# Minibinder substitutions against the bacterial UPF0225 protein AUJ55_09995

Target sequence: MNDIAPPAPLCPCGSGLALADCCKPYLSGARDAPTARALMRSRYTAYVLLDESYLLKSWHSTTRPKTLGLQEDRRIEWLGLTVEGWEDGEPESERGVVTFTARFKVGDKREQIREASRFLREEGAWRYLDGTMLPPTTASKEAKTGRNDPCPCGSGKKFKRCCGG

Starting binder sequence: QSKEELKEIIREAFPGIDEQILEEIYRAAYENGITTERQLRRLLRRLKRRLKKHGYSPEKAAKGQGFPQFMYYVHLIIQKMKEEAQ

A model of the two together, with the target as the first chain:
Amino acid sequence: MNDIAPPAPLCPCGSGLALADCCKPYLSGARDAPTARALMRSRYTAYVLLDESYLLKSWHSTTRPKTLGLQEDRRIEWLGLTVEGWEDGEPESERGVVTFTARFKVGDKREQIREASRFLREEGAWRYLDGTMLPPTTASKEAKTGRNDPCPCGSGKKFKRCCGG
Amino acid sequence: QSKEELKEIIREAFPGIDEQILEEIYRAAYENGITTERQLRRLLRRLKRRLKKHGYSPEKAAKGQGFPQFMYYVHLIIQKMKEEAQ
């Protein structure tokens, strides 16, 4: 053996798993996402990989746009995803909500979108329905908050022992 | 141009707009130098054209109905306008 195989690329969704063991089986169509949060992670990965077909396929038919135009403009660089929580969306559920923050860079500016996204089953598969934009969390707004500063949530605790922990 | 005047221009362009979406359009625009009525109206016209091009209803998108890409387009257009001003 002349070479060591390069490490498998990590999934952009931030799960810590290799792409091949995380979102790739859903993107390829080998398996359906088993939960709303798995679908949401796979859709983030699709945005990173400019996989418009997957995004449209995984969109609920009643809210699906005609196209997205992802390949026409590549000014956005995705920086990461944080899944903050979810309600329902389990393999036996009919609906789910996933709350997340997606971070990106456009030009020289770092930006983020925080959303509570709704998911429904359609033809047996999870589909993205729509979302509600949420304001940034206090922790997100306080990216500059020092570890020993009072936590901006108002708890009275230091940031490192509260929202920053 | 006052903050309230600019926000009212956004409401005029997107009747019934979700207030969190409105706030974010205003913030993103203002922080990137789009601070006059003329600049803001140009942004909003381009946004409506892009939404329609891709088969979105601007009315439904502005109310948050299934359009996470809405803010993506806002940021792209702002960046393009900044580049054109260079």

All structures and binding effects described here are computed predictions, not measurements.

## Glu31→Asp + Gln69→Tyr

What follows from a shorter acid in binder helix 2 and an aromatic ring in helix 5?

Result: The predicted effect is negative, so the start remains the running best. Tyr69 reaches the target's Trp78, Phe100 and Ile113 but gives up glutamine's hydrogen bond to target Tyr47. Asp31 gains a backbone hydrogen bond with target Lys109. The lost bond may matter, though neither substitution is tested alone.

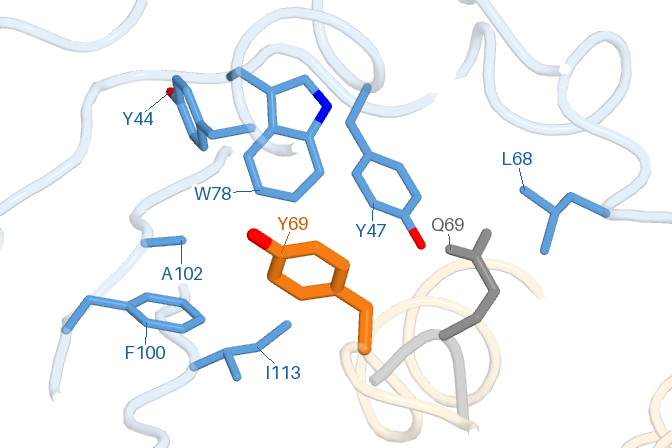
Gln69→Tyr near target Tyr47, Trp78 and Phe100, with the old side chain gray, the new one orange and target residues blue. Throughout, dashed lines are the polar contacts of just the one model drawn; the discussion ignores those that don't recur across predictions.

## His75→Gln + Gln79→Glu

How do these polar exchanges in helix 5 fare?

Result: The candidate underperforms the running best in silico. Both positions keep their target neighbors, and Gln75 adds a hydrogen bond to target Glu111, while binder Leu76 loses touch with target Arg75. These small shifts do not clearly explain the decline.

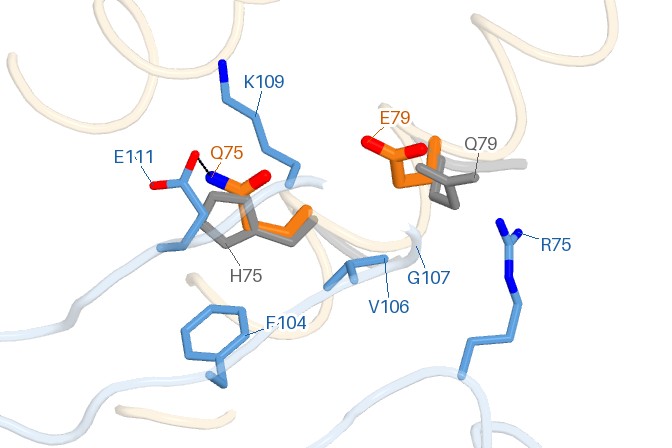
His75→Gln + Gln79→Glu beside target Arg75, Phe104, Val106 and Glu111.

## Glu31→Gln + Tyr73→His

What if helix 2 sheds a charge and helix 5 takes a smaller ring?

Result: The pair is predicted to diminish binding greatly. Tyr73 hydrogen-bonds to the backbone of target Leu68, whereas His73 only grazes that residue, probably for lack of reach. Gln31's new backbone hydrogen bond with target Lys109 apparently cannot compensate.

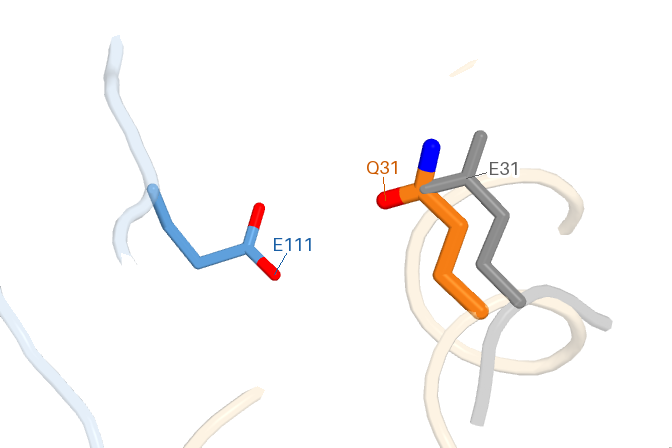
Glu31→Gln with target Glu111.

## Glu24→Asp + Tyr72→Phe + Tyr73→Glu

What happens when both tyrosines are replaced and a helix 2 acid is shortened?

Result: This candidate is expected to be a much weaker binder. Tyr72's hydrogen bond to the target backbone at Asp73 disappears, as does Tyr73's at target Leu68. Phe72 finds additional hydrophobic partners, while Asp24 retreats from target Glu111 and Met133. Losing Tyr73's bond is a plausible cause shared with the previous candidate.

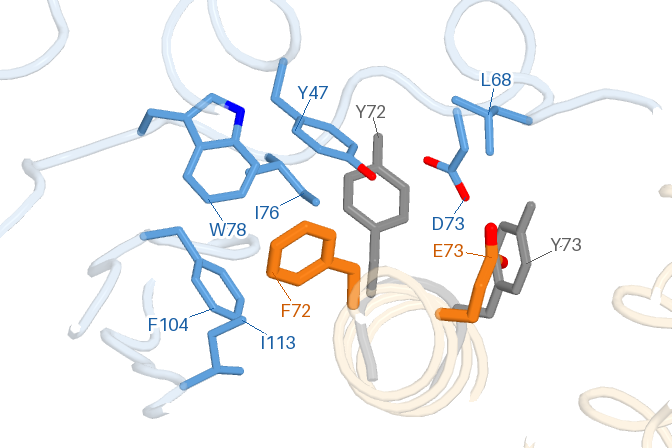
Tyr72→Phe + Tyr73→Glu among target Tyr47, Leu68, Asp73 and Trp78.

## His54→Phe

How does a nonpolar ring compare with histidine in helix 3?

Result: It is predicted to be harmful. Phe54 preserves the backbone-to-backbone hydrogen bonds with target Lys66 and Thr67 and still rests against that loop. It cannot make histidine's side-chain hydrogen bond to Thr67, which suggests that this polar link is valuable.

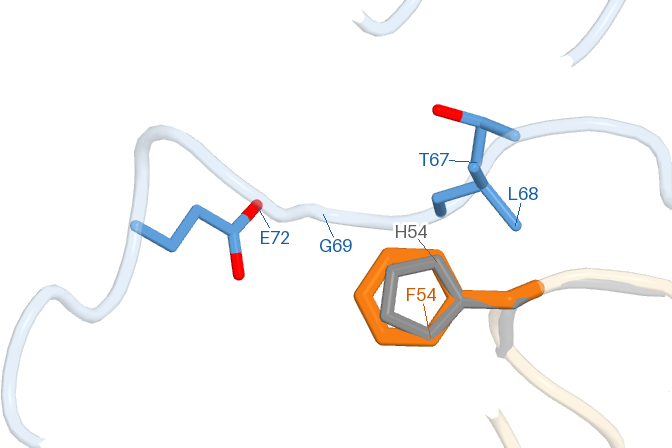
His54→Phe beside target Thr67, Leu68 and Gly69.

## His54→Leu

What about a branched aliphatic side chain at the same position?

Result: The predicted effect is strongly negative. Leu54 still touches target Thr67, but both the side-chain and backbone hydrogen bonds to the loop are gone. This wider loss may explain why it fares worse than phenylalanine.

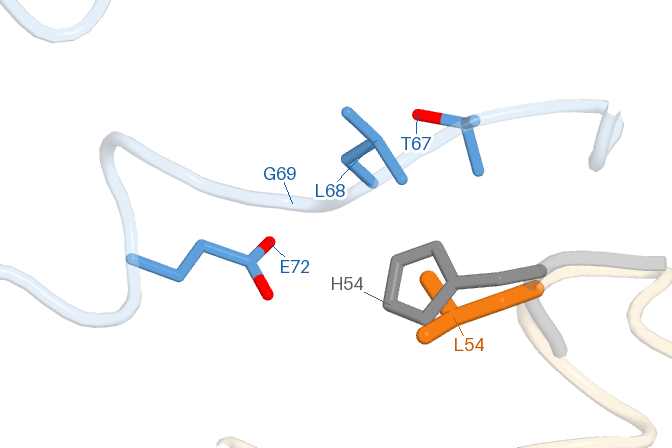
His54→Leu beside target Thr67, Leu68 and Gly69.

## Tyr56→Leu + Leu76→Pro

What comes of leucine in a binder loop and proline in helix 5?

Result: The pair is predicted to boost binding and becomes the running best. Leu56 meets target Pro65 as tyrosine does, and Pro76 keeps leucine's contacts with target Asp73, Arg75 and Ile76. The unchanged partners leave the gain unexplained, especially as proline usually strains a helix.

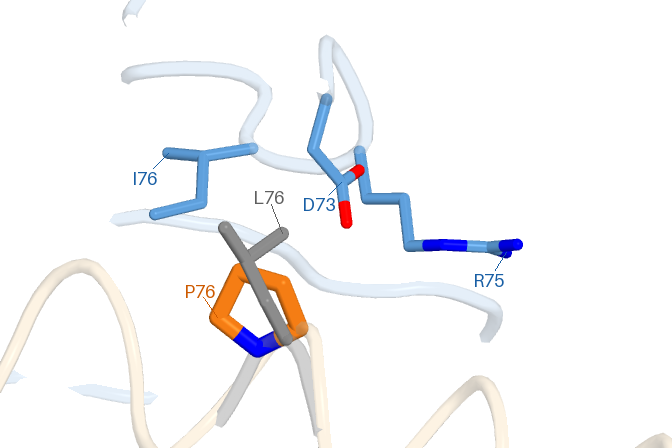
Leu76→Pro with target Asp73, Arg75 and Ile76.

## Asn32→Leu

How does the binder respond when a helix 2 amide turns hydrophobic?

Result: It underperforms the running best in silico by a wide margin. Leu32 leans on target Lys109, which asparagine scarcely reaches, and binder Glu31 gains a salt bridge to that lysine. Binder Met71, however, loses contact with target Met133, perhaps trading a useful hydrophobic fit for less valuable contacts.

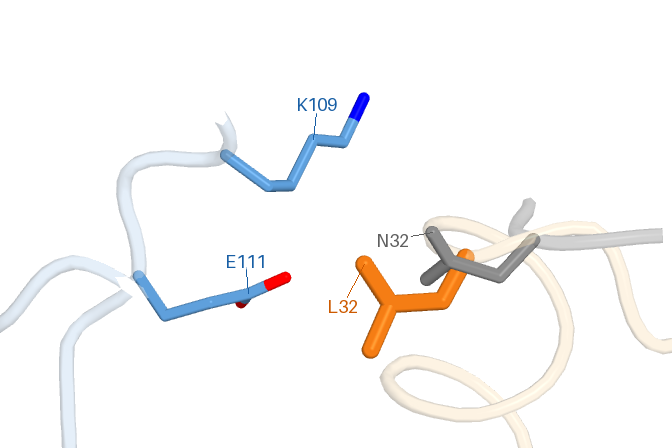
Asn32→Leu near target Lys109 and Glu111.

## His54→Arg + Pro68→Leu

What do arginine in helix 3 and leucine in helix 5 do together?

Result: They are predicted to be very harmful. Arg54 gains a salt bridge to target Glu72 and a hydrogen bond to the target's Leu68 backbone, but no longer bonds with Thr67. Binder Leu68 exchanges proline's contact with target Tyr128 for Tyr47, Trp78 and Ile113. The earlier His54 variants point to the loosened hold on Thr67 as the likelier cause.

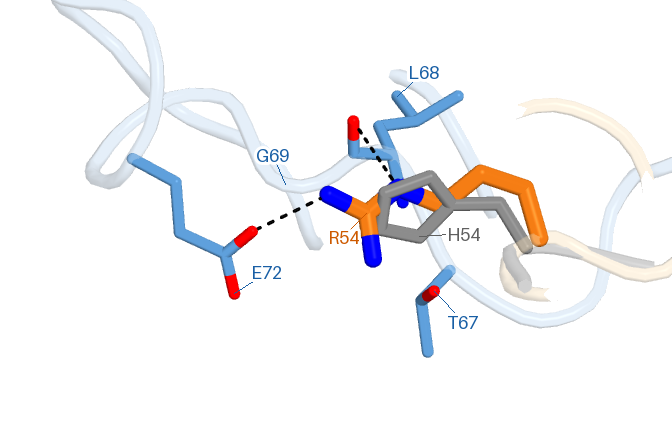
His54→Arg with target Thr67, Leu68 and Glu72.

## Gln65→Ile

What if a glutamine in a binder loop becomes isoleucine?

Result: A weaker binder is expected. Gln65 lies against target Thr63 and Asp130, while Ile65 leaves both and merely brushes Gly131. A branched nonpolar side chain probably suits this polar patch poorly.

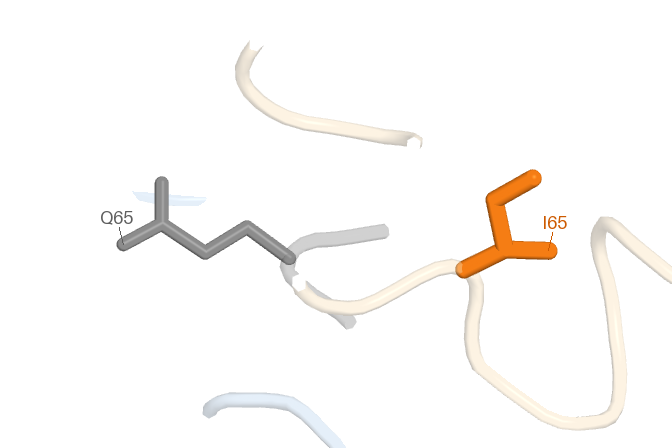
Gln65→Ile, with the old binder overlaid on the new pose and no target residue near enough to draw.

## Arg50→Glu + Lys53→Gly + His54→Asn

What is the effect of reworking this stretch of helix 3?

Result: It is predicted to diminish binding sharply. Asn54 retains histidine's hydrogen bonds, but Gly53 forfeits lysine's salt bridge to target Glu72. Glu50 brings a negative charge near that same acid, although it also pairs with target Arg74. Poorer charge matching and glycine's tendency to loosen helices could both contribute.

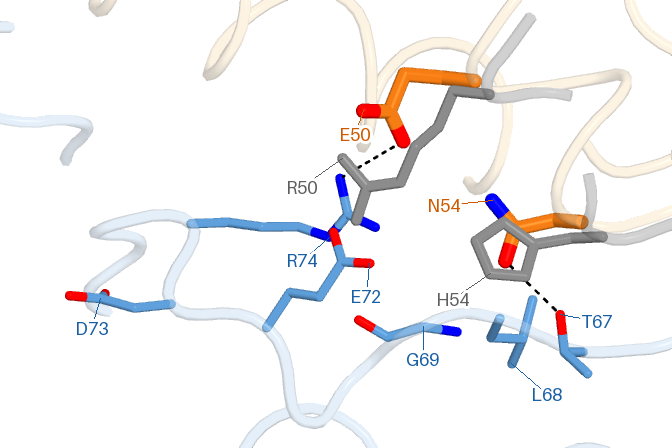
Arg50→Glu + His54→Asn near target Thr67, Glu72 and Arg74.

## Phe67→Pro + Tyr72→Leu + Gln79→Leu

How does helix 5 fare with aliphatic side chains at these positions?

Result: The predicted effect is positive, making this the running best. Leu72 keeps tyrosine's contacts with target Tyr47, Ile76 and Trp78 and swaps Leu70 for Phe104 and Ile113. Leu79 touches target Arg75 as well as Val106. Pro67 stays beside target Glu115, leaving Ile113 and Met133 for Gly131. A better hydrophobic fit is plausible, but no single substitution can take the credit.

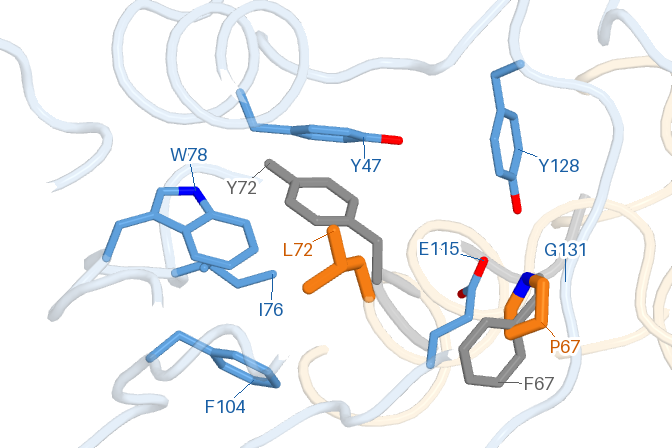
Phe67→Pro + Tyr72→Leu among target Tyr47, Trp78, Phe104, Glu115 and Gly131.

## Pro68→Leu

What does this helix 5 substitution do by itself?

Result: It is predicted to be helpful and joins the running best. Where proline touches only target Glu115, leucine nestles among Tyr47, Trp78, Phe100 and Ile113 and forms a backbone hydrogen bond with Glu115. It likely fills this largely aromatic pocket while supplying the backbone NH that proline lacks. This casts further suspicion on His54→Arg in the earlier pairing, although neighboring binder residues now differ.

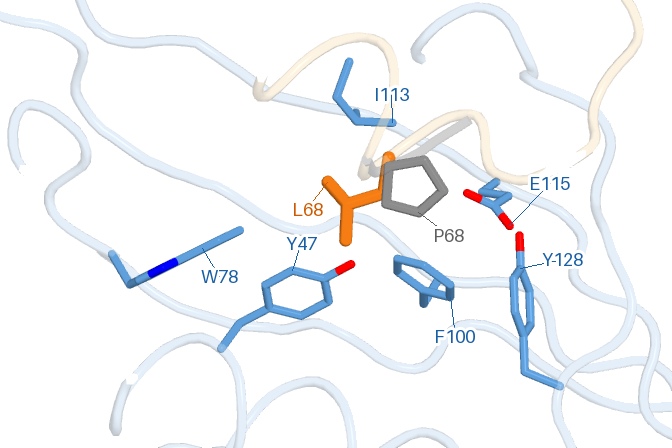
Pro68→Leu with target Tyr47, Trp78, Phe100, Ile113 and Glu115.

## Gln20→Glu + His54→Gln

What follows from an acid in helix 2 and an amide in helix 3?

Result: The pair is predicted to be harmless but brings no clear gain, so it is not kept. Gln54 preserves histidine's hydrogen bonds and adds others to the target backbone at Leu68 and Gly69. Glu20 holds on to target Met133 and Pro135 but loses Leu134. The intact link to target Thr67 may be why glutamine is tolerated.

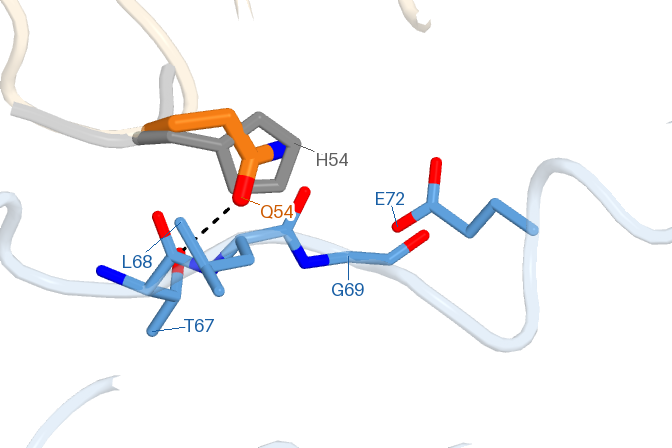
His54→Gln beside target Thr67, Leu68 and Gly69.

## Leu79→Tyr

How does a larger, aromatic side chain fare toward the end of helix 5?

Result: The predicted effect is neutral, and the running best keeps leucine. Tyr79 covers the same target residues, Arg75 and Val106, and extends to Gly107. The site seems to have room for the ring without rewarding it.

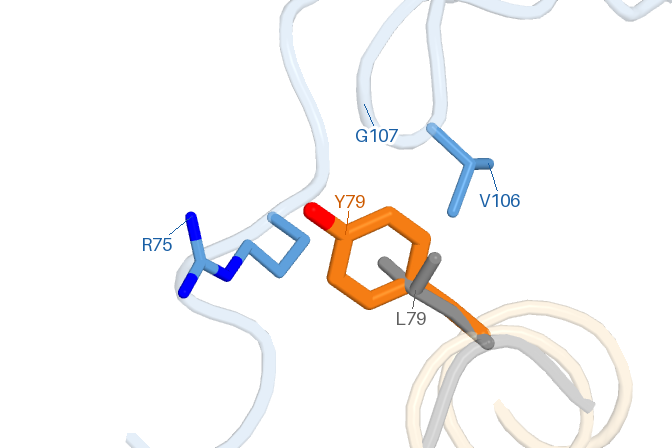
Leu79→Tyr with target Arg75, Val106 and Gly107.

## Which design is best overall?

The best design carries Tyr56→Leu + Phe67→Pro + Pro68→Leu + Tyr72→Leu + Leu76→Pro + Gln79→Leu. It is expected to be a much stronger binder than the start, and its interface is modelled with confidence.

Final sequence: QSKEELKEIIREAFPGIDEQILEEIYRAAYENGITTERQLRRLLRRLKRRLKKHGLSPEKAAKGQGPLQFMLYVHPIILKMKEEAQ

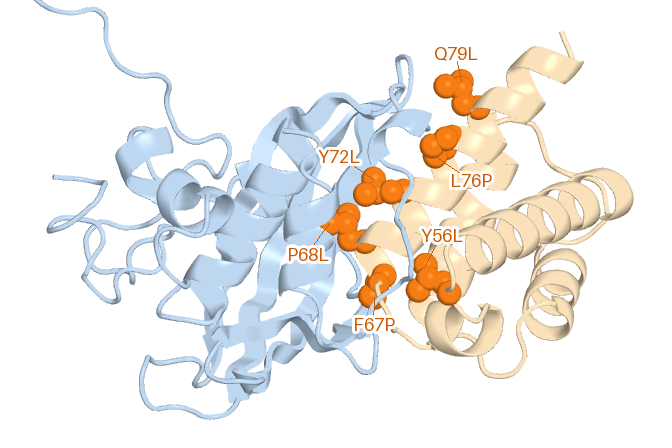
The whole final complex, with the target pale blue, the binder pale orange and side chains that differ from the start as orange spheres.

## What does this target want from a binder?

The predictions favor a hydrophobic face on helix 5, with binder Leu68 and Leu72 against the target surface around Tyr47 and Trp78. Leu68 has the clearest support, since the other retained substitutions arrive in groups. Binder position 79 accepts leucine or tyrosine beside target Val106, and binder Met71 covers target Ile113 and Met133.

Around this core, they favor polar anchors. Binder position 54 does best with a side chain that hydrogen-bonds to target Thr67 while preserving the backbone pairing, as histidine and glutamine do. Binder Gln65 is worth keeping against target Thr63. Combined substitutions suggest, less firmly, keeping binder Tyr73, Gln69 and Lys53 for their links to the target's Leu68 backbone, Tyr47 and Glu72, respectively.

The predictions disfavor the nonpolar replacements tried at binder positions 32, 54 and 65, and probably negative charge near target Glu72. Extra contacts alone are an unreliable guide, especially when they cost an existing hydrogen bond.